Engineer: The target is a bacterial protein with a Phage-Barnase-EndoU-ColicinE5/D-RelE like nuclease 3 domain. Its site spans strands, helices and loops, mixing hydrophobic side chains with several lysines.

The target sequence: MKNKVAVKMYEKYIKGTVEKEVVVDKLYLVTILTKAVIKGLNLSEDKVYLNTRVLKHLYDRKPAEEFECIICNLHKIVHYPDFVYKNKSPKRGDFCFTKKIKDTNYFCSIERGEDRMFIVTVFRIRKGKEGYIKNYELLWSWEDDVPPS

The starting minibinder, 92 residues long: KKKKKSKKEKREYLRKELRYLKRLFKRIKRRYDKAYDKHFSSGDGKDYPPELEKLYEKLMTVLEKMIDVYDELQEVSGDDDDFDFDFLLDDQ

The predicted pose of the binder on its target:
């Protein structure tokens, strides 16, 4: 998929910058939540935003392969999550959205604002560490959130 | 062969384009919401329907175009631009 907002933000503001370089401060709508997820999480807003500071942090910290997968698939992780959990620490965001992409689990931490949702961080889980999330409170999954007809 | 536009004329053209794209985004979003209700109120939700995927892709394409126009507007307006991108998506 070529028309991804996160990829455009990377190309315009992040690509080629040196580690810890201060980048232009921008905040863009990058995806929306489905109605099923909104209902399951008891939210009133569907818009999910990414700022350039978070994207720069990911670019600086993550291996290039992981970073590229993240920005190319951010919509799959957030718009089509497999599961959504409540984060244990408020400093890590309110929700942890999870998606398995080609045998690798990705986590996206999302913070709830007053009228918007914000991506806090995104990372993959190493093989053998799938139990990392087992003690988190499950808030939503596809199997549990099929609405009645 | 048209003469170059003044900075003021180009700024107004770009503002009109942003308003058009904002309206287009809202129209496509309503189509997406209606299609979502159709597909998930009457069936299982395990596979994402192609119709919804197409509408979602259109929304993301409109957002990409809005970013391009917004960035160009900022270049023409300089540092005194008081428009926030997320404000353009809000309907007051």
């Amino acid at each position: 998929m070529k028309n991804k907002v996160a990829v455009k933000m990377y190309e315009k503001y992040i690509k080629g910058t040196v580690e810890k370089e201060v980048v232009v401060d921008k905040l863009y709508l990058v995806t929306i939540l489905t109605k099923a997820v909104i209902k399951g999480l008891n939210l009133s807003e569907d818009k999910v935003y990414l700022n350039t500071r978070v994207l720069k942090h990911l670019y600086d910290r993550k291996p290039a392969e992981e970073f590229e997968c993240i920005i190319c698939n951010l919509h799959k992780i957030v718009h089509y999550p497999d599961f959504v959990y409540k984060n244990k620490s408020p400093k890590r965001g309110d929700f942890c959205f999870t998606k398995k992409i080609k045998d690798t689990n990705y986590f996206c931490s999302i913070e709830r604002g007053e009228d918007r949702m914000f991506i806090v961080t995104v990372f993959r889980i190493r093989k053998g560490k799938e139990g990392y999330i087992k003690n988190y409170e499950l808030l939503w999954s596809w199997e549990d959130d099929v609405p009645p007809s | 062969k048209k003469k170059k536009k003044s900075k003021k004329e180009k700024r107004e053209y770009l503002r009109k384009e942003l308003r058009y794209l904002k309206r287009l985004f809202k129209r496509i979003k309503r189509r997406y919401d209606k299609a979502y209700d159709k597909h998930f109120s009457s069936g299982d939700g395990k596979d994402y329907p192609p119709e919804l995927e197409k509408l979602y892709e259109k929304l993301m394409t409109v957002l990409e175009k809005m970013i391009d126009v917004y960035d160009e507007l900022q270049e023409v307006s300089g540092d005194d631009d008081d428009f926030d991108f997320d404000f353009l998506l809000d309907d007051q």

How do they meet?

Analyst: All structures and outcomes here come from computation, not from an assay. The binder's first helix lies against target Ile32 and Lys35, its second reaches from target His79 to Lys12, and its third meets target Tyr28, Leu29 and Arg116. Each design is compared with the working design, the best so far, and only improvements carry forward.

Engineer: Is this binder improved by Tyr32→Ile?

Analyst: It appears not; predicted binding worsens. Binder Tyr32 rests on target Ile32 and hydrogen-bonds to target His79. Isoleucine cannot make that bond, a plausible cause, though the variant's placement is uncertain.

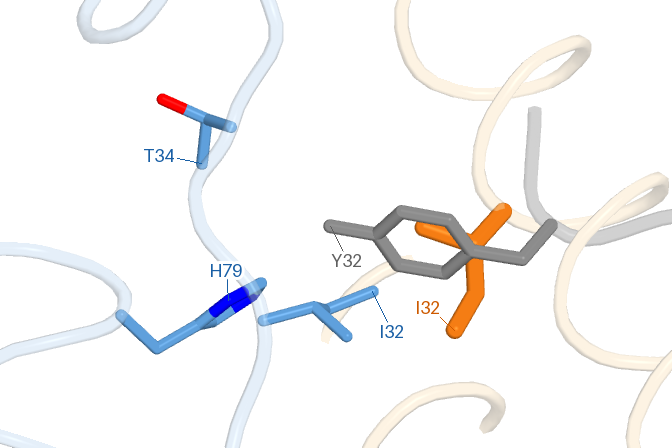
Tyr32→Ile, with the old side chain gray, the new one orange, and target Ile32, Thr34 and His79 blue. Each close-up shows one of several predicted models, with close polar atoms joined by dashes; the description keeps to bonds found in a majority of the models.

Engineer: Can you help me understand how Asp37→Glu with Glu64→Lys affects recognition?

Analyst: Predicted recognition suffers. Binder Asp37 forms a salt bridge with target Lys35, and Glu64 touches target Asn3 and Lys8. No reliable arrangement emerges, and either replacement could be responsible.

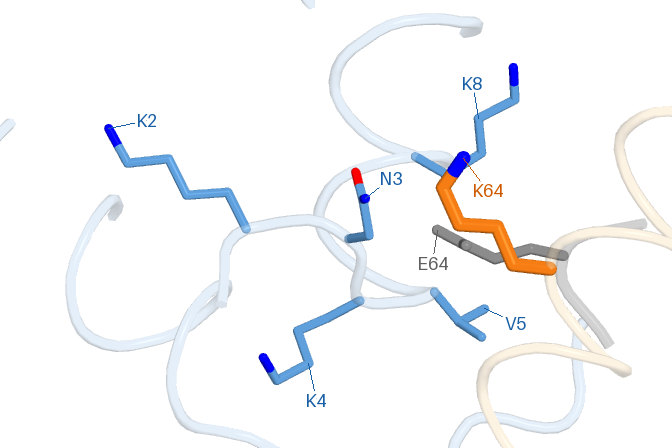
Glu64→Lys beside target Asn3, Lys4 and Lys8.

Engineer: Does Glu64→Lys alone compromise recognition?

Analyst: Yes, in the prediction it does. The new contacts are unresolved, but a positive charge near target Lys4 and Lys8 probably meets repulsion.

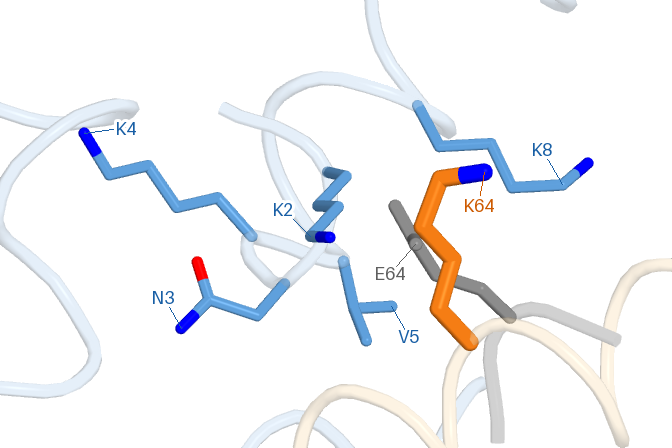
Glu64→Lys with target Lys2, Asn3, Lys4 and Lys8.

Engineer: Verdict on Lys29→Ile with Tyr56→Met?

Analyst: Detrimental, as modelled. Binder Lys29 pairs with target Asp46, while Tyr56 hydrogen-bonds to target Thr31 and lies against Ile32, His75 and His79. Neither new side chain can keep those polar links, and where they settle is unclear.

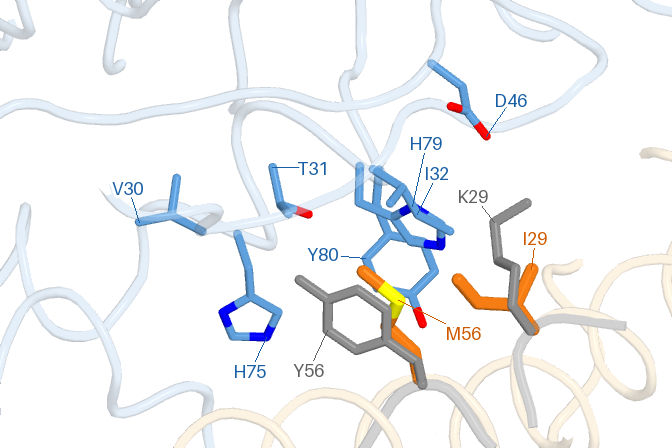
Tyr56→Met and Lys29→Ile among target Thr31, Ile32, Asp46, His75 and His79.

Engineer: Rate Lys29→Asn with Leu63→Tyr as positive, negative or null for affinity.

Analyst: Negative, most likely, by the prediction. Asparagine lacks the charge to pair with target Asp46, and tyrosine may be too large for leucine's place on target Val5 and Leu29. Without a dependable structure, both remain inferences.

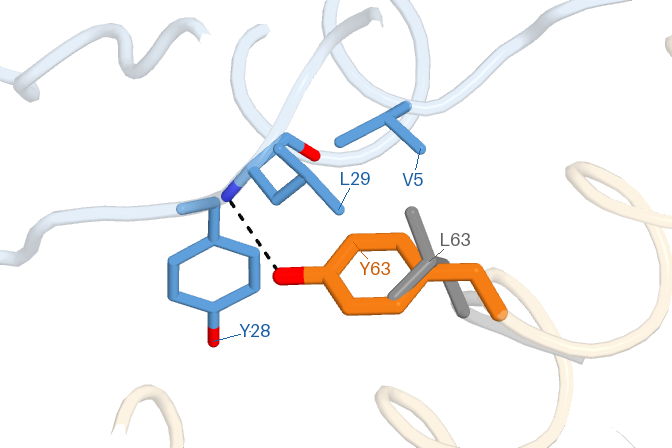
Leu63→Tyr near target Val5, Tyr28 and Leu29.

Engineer: Is the binder improved by Asp37→Asn with Glu57→Met?

Analyst: It appears not; computed binding weakens. Neutralising binder Asp37 gives up its salt bridge to target Lys35, while Glu57 originally touches target Met1. The variant has no clear fit, and the two effects cannot be separated.

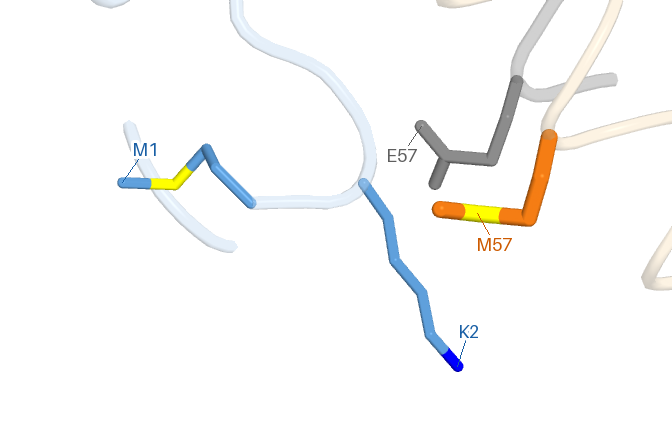
Glu57→Met beside target Met1 and Lys2.

Engineer: What do Tyr32→Pro and Tyr48→Glu do to recognition?

Analyst: It is expected to suffer. Both binder tyrosines hydrogen-bond to target His79, and Tyr48, in a loop, also leans on target Tyr80. The new contacts are uncertain, but both rings are gone, and proline may distort the first helix.

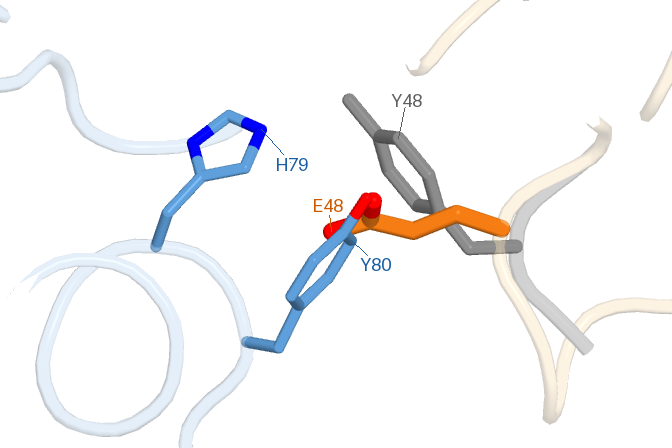
Tyr48→Glu, laid onto the working design's pose, near target His79 and Tyr80.

Engineer: Does Tyr56→Asn with Asp68→Arg compromise recognition?

Analyst: Yes, predicted recognition falls sharply. Asparagine is probably too short to fill the tyrosine's place by target His75 and His79. Binder Asp68 forms salt bridges with target Lys8 and Lys12, which arginine would likely repel. No trustworthy complex is available to check either idea.

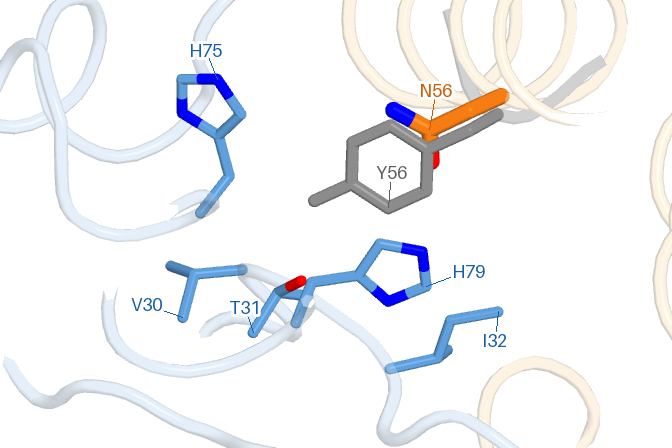
Tyr56→Asn, overlaid on the working design's pose, with target Thr31, His75 and His79.

Engineer: Verdict on Met60→Gln with Asp71→Tyr?

Analyst: Beneficial, as predicted, so both join the working design. In the second helix, Met60 simply rests on target Thr31, whereas glutamine hydrogen-bonds to the backbone of target Val30 and touches His75. Asp71 has a salt bridge to target Lys12 and hydrogen bonds to Tyr13 and Tyr28. Tyrosine instead lies against all three and Lys8, bonding to that lysine's backbone.

Elsewhere, binder Glu57 and Glu64 gain salt bridges to target Lys4, while Gln74 loses its bond to target Lys26. Neither replacement can take sole credit.

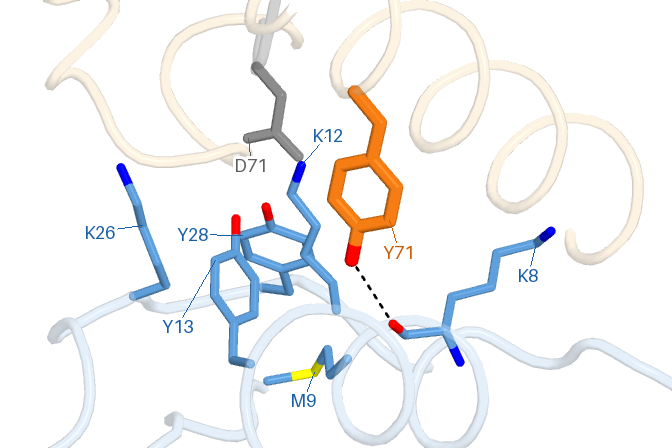
Asp71→Tyr among target Lys8, Lys12, Tyr13 and Tyr28.

Engineer: How would you rate Tyr56→Glu with Tyr70→Lys for affinity?

Analyst: Strongly negative, by the prediction. Binder Tyr56 lies against target Ile32, His75 and His79, and Tyr70 against target Tyr28. Trading both rings for flexible charged chains probably costs that packing, though the resulting geometry is unsettled.

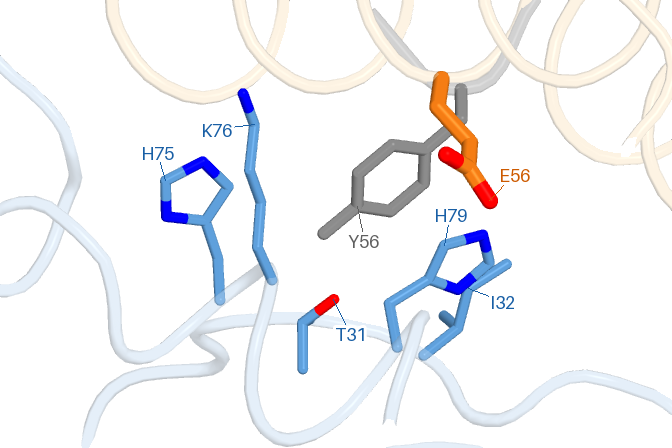
Tyr56→Glu, placed on the working design's pose, near target Thr31, Ile32, His75 and His79.

Engineer: Is the binder improved by Ile67→Val?

Analyst: It appears so; predicted binding improves, and valine is kept. One carbon smaller, it touches the same target residues: Val5, Lys8 and Tyr28. Those contacts don't explain the gain. Farther away, binder Phe40 now meets target Trp142, and binder Asp33 no longer sits near the like charge of target Asp46, so the binder may seat a little differently.

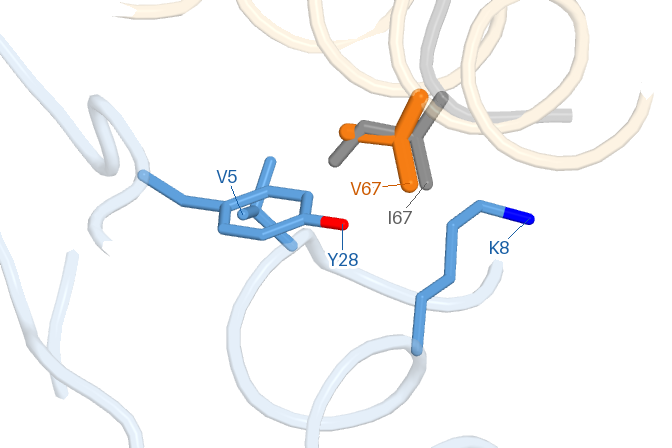
Ile67→Val against target Val5, Lys8 and Tyr28.

Engineer: I wonder how Tyr36→Leu with Leu88→Trp affects recognition.

Analyst: Modelled recognition suffers badly. Binder Tyr36 covers target Thr34 and Lys35 and bonds to the backbone of Ala36, which leucine's side chain cannot do. Leu88, in the third helix, only grazes target Leu29. The variant cannot be placed reliably, leaving tryptophan's role unknown.

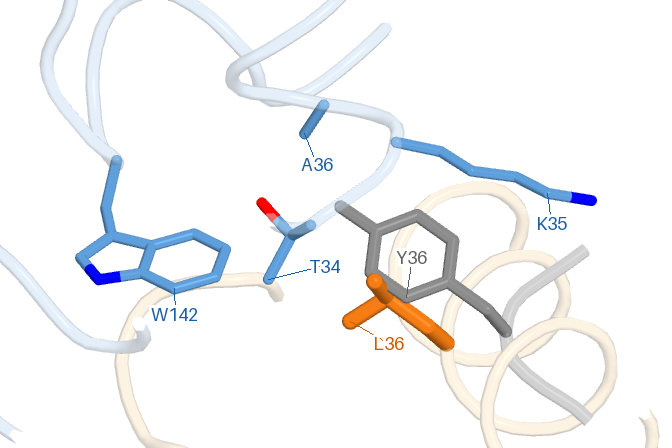
Tyr36→Leu beside target Thr34, Lys35, Ala36 and Trp142.

Engineer: Does Leu63→Tyr with Val67→Trp compromise recognition?

Analyst: Yes, severely, in the prediction. Binder Leu63 sits on target Leu29, and Val67 on target Val5, Lys8 and Tyr28. Their replacements' contacts are undetermined, but two large rings a helical turn apart probably crowd this surface.

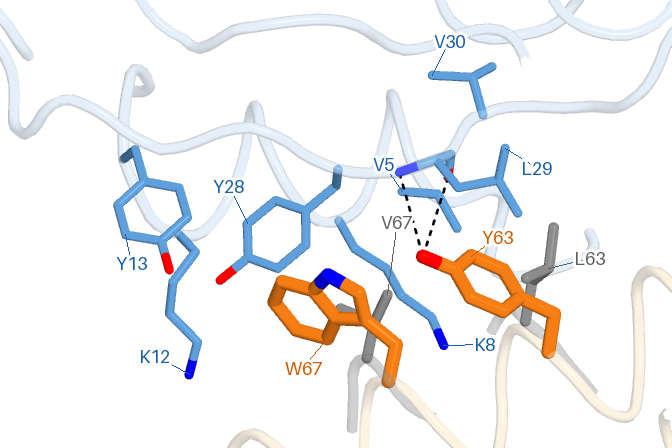
Val67→Trp and Leu63→Tyr facing target Val5, Lys8, Tyr28 and Leu29.

Engineer: Verdict on Tyr36→Leu with Glu57→Asp?

Analyst: Highly detrimental, as computed. Leucine again removes the hydroxyl that can bond to target Ala36, and aspartate shortens the side chain reaching target Lys4. No firm structure results. Two large losses cast suspicion on Tyr36→Leu, but neither isolates it.

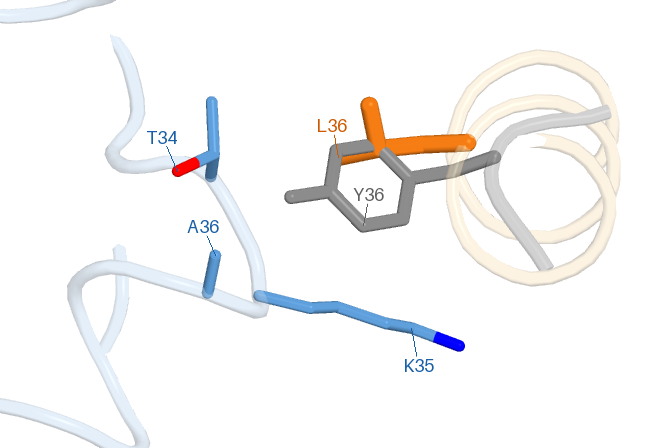
Tyr36→Leu, superimposed on the working design's pose, with target Thr34, Lys35 and Ala36.

Engineer: Positive, negative or null for affinity: Lys29→Met with Leu63→Phe?

Analyst: Predicted to be strongly negative. Methionine resembles lysine in length but cannot form the salt bridge to target Asp46, and phenylalanine adds bulk by target Leu29. Either could matter, and the binding geometry is in doubt.

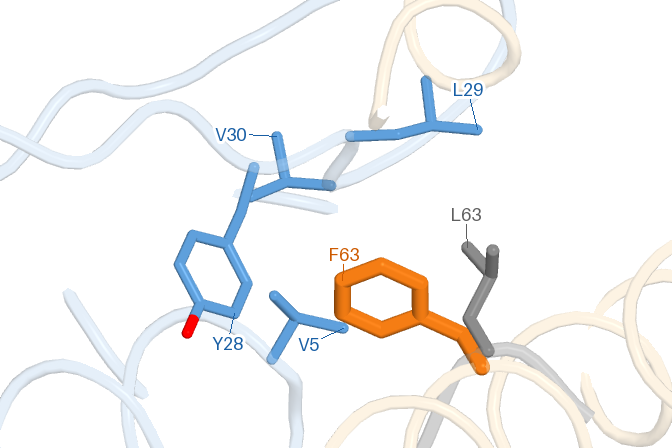
Leu63→Phe, laid onto the working design's pose, near target Val5, Leu29 and Val30.

Engineer: Is the binder improved by Tyr48→Val with Glu57→Ser?

Analyst: It appears not; predicted binding worsens. Valine still touches target Tyr80 and Trp142 but loses the hydrogen bond to His79. Serine gives up the salt bridge to target Lys4 and only brushes Lys2. Those losses seem to outweigh new packing between binder Tyr36 and target Ala36.

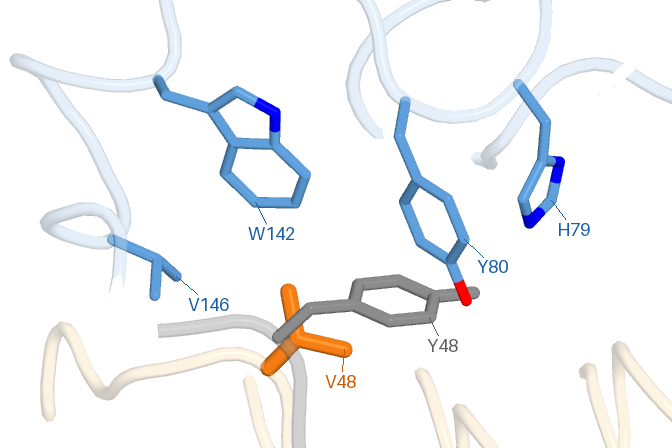
Tyr48→Val beside target His79, Tyr80 and Trp142.

Engineer: Help me understand the effect of Asp47→Pro with Tyr71→Ile on recognition.

Analyst: Predicted recognition improves, and both enter the working design. In the binder's loop, Asp47 has no stable contact, and proline just skims target Tyr80. Isoleucine keeps only target Lys12 of the tyrosine's partners.

The gains lie elsewhere: binder Leu59 meets target Ile32, Gln60 bonds to target Thr31, and Leu63 reaches target Val5, although Glu57 loses its bridge to target Lys4. A stiffer loop or a smaller residue at 71 might let the second helix settle better.

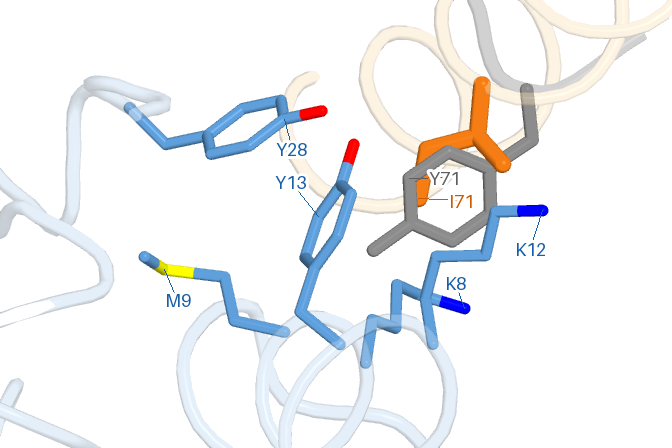
Tyr71→Ile among target Lys8, Lys12, Tyr13 and Tyr28.

Engineer: Does Asp37→Phe with Glu64→Leu compromise recognition?

Analyst: Yes, heavily, as modelled. Phenylalanine loses the salt bridge to target Lys35 and finds no lasting partner. Leucine still touches target Asn3 and Lys8, but not Lys4. The recent contacts of binder Leu59 and Gln60 also vanish, as does Val67's with target Lys8. Removing two acids that face lysines is the likely cause.

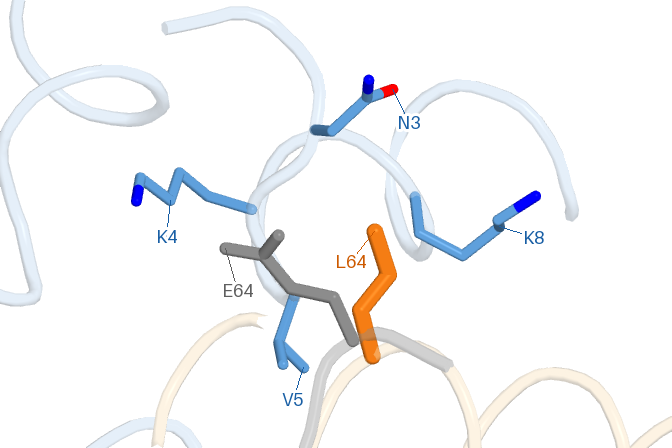
Glu64→Leu near target Asn3, Lys4, Val5 and Lys8.

Engineer: Which design is best overall?

Analyst: The one carrying Asp47→Pro, Met60→Gln, Ile67→Val and Asp71→Ile, the last by way of tyrosine. Its predicted binding is far better than the start's, and its interface is modelled with confidence.

Its sequence: KKKKKSKKEKREYLRKELRYLKRLFKRIKRRYDKAYDKHFSSGDGKPYPPELEKLYEKLQTVLEKMVDVYIELQEVSGDDDDFDFDFLLDDQ

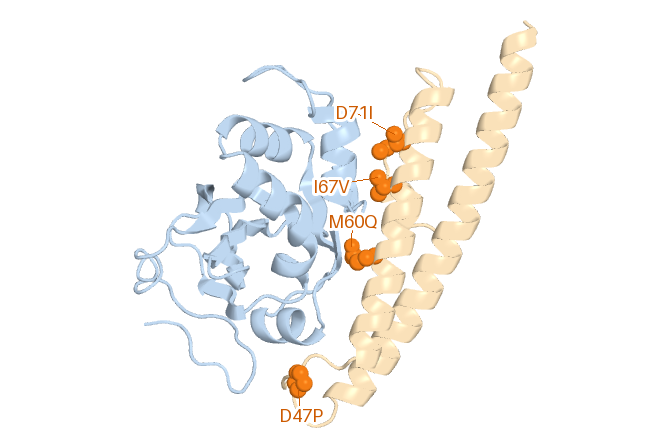
The final complex, with the target pale blue, the binder pale orange, and side chains that differ from the start as orange spheres.

Engineer: What does this target want from a binder?

Analyst: The predictions favor tyrosines that both pack and hydrogen-bond: binder positions 32, 48 and 56 around target His79, and 36 by target Ala36. They also favor complementary charges, with binder Lys29 facing target Asp46, Asp37 facing target Lys35, and acids at 64 and 68 near target Lys8.

Along the second helix, they favor glutamine at 60, bonding to target Val30 and Thr31, and modest aliphatic side chains: leucine at 63, valine at 67 and isoleucine at 71. Proline fits in the loop at 47.

They argue against aromatic bulk at 63 and 67, positive charges facing the target's lysines, and removing those four tyrosines. Only positions 32, 64 and 67 are changed alone, so the rest is inferred from paired replacements and modelled contacts.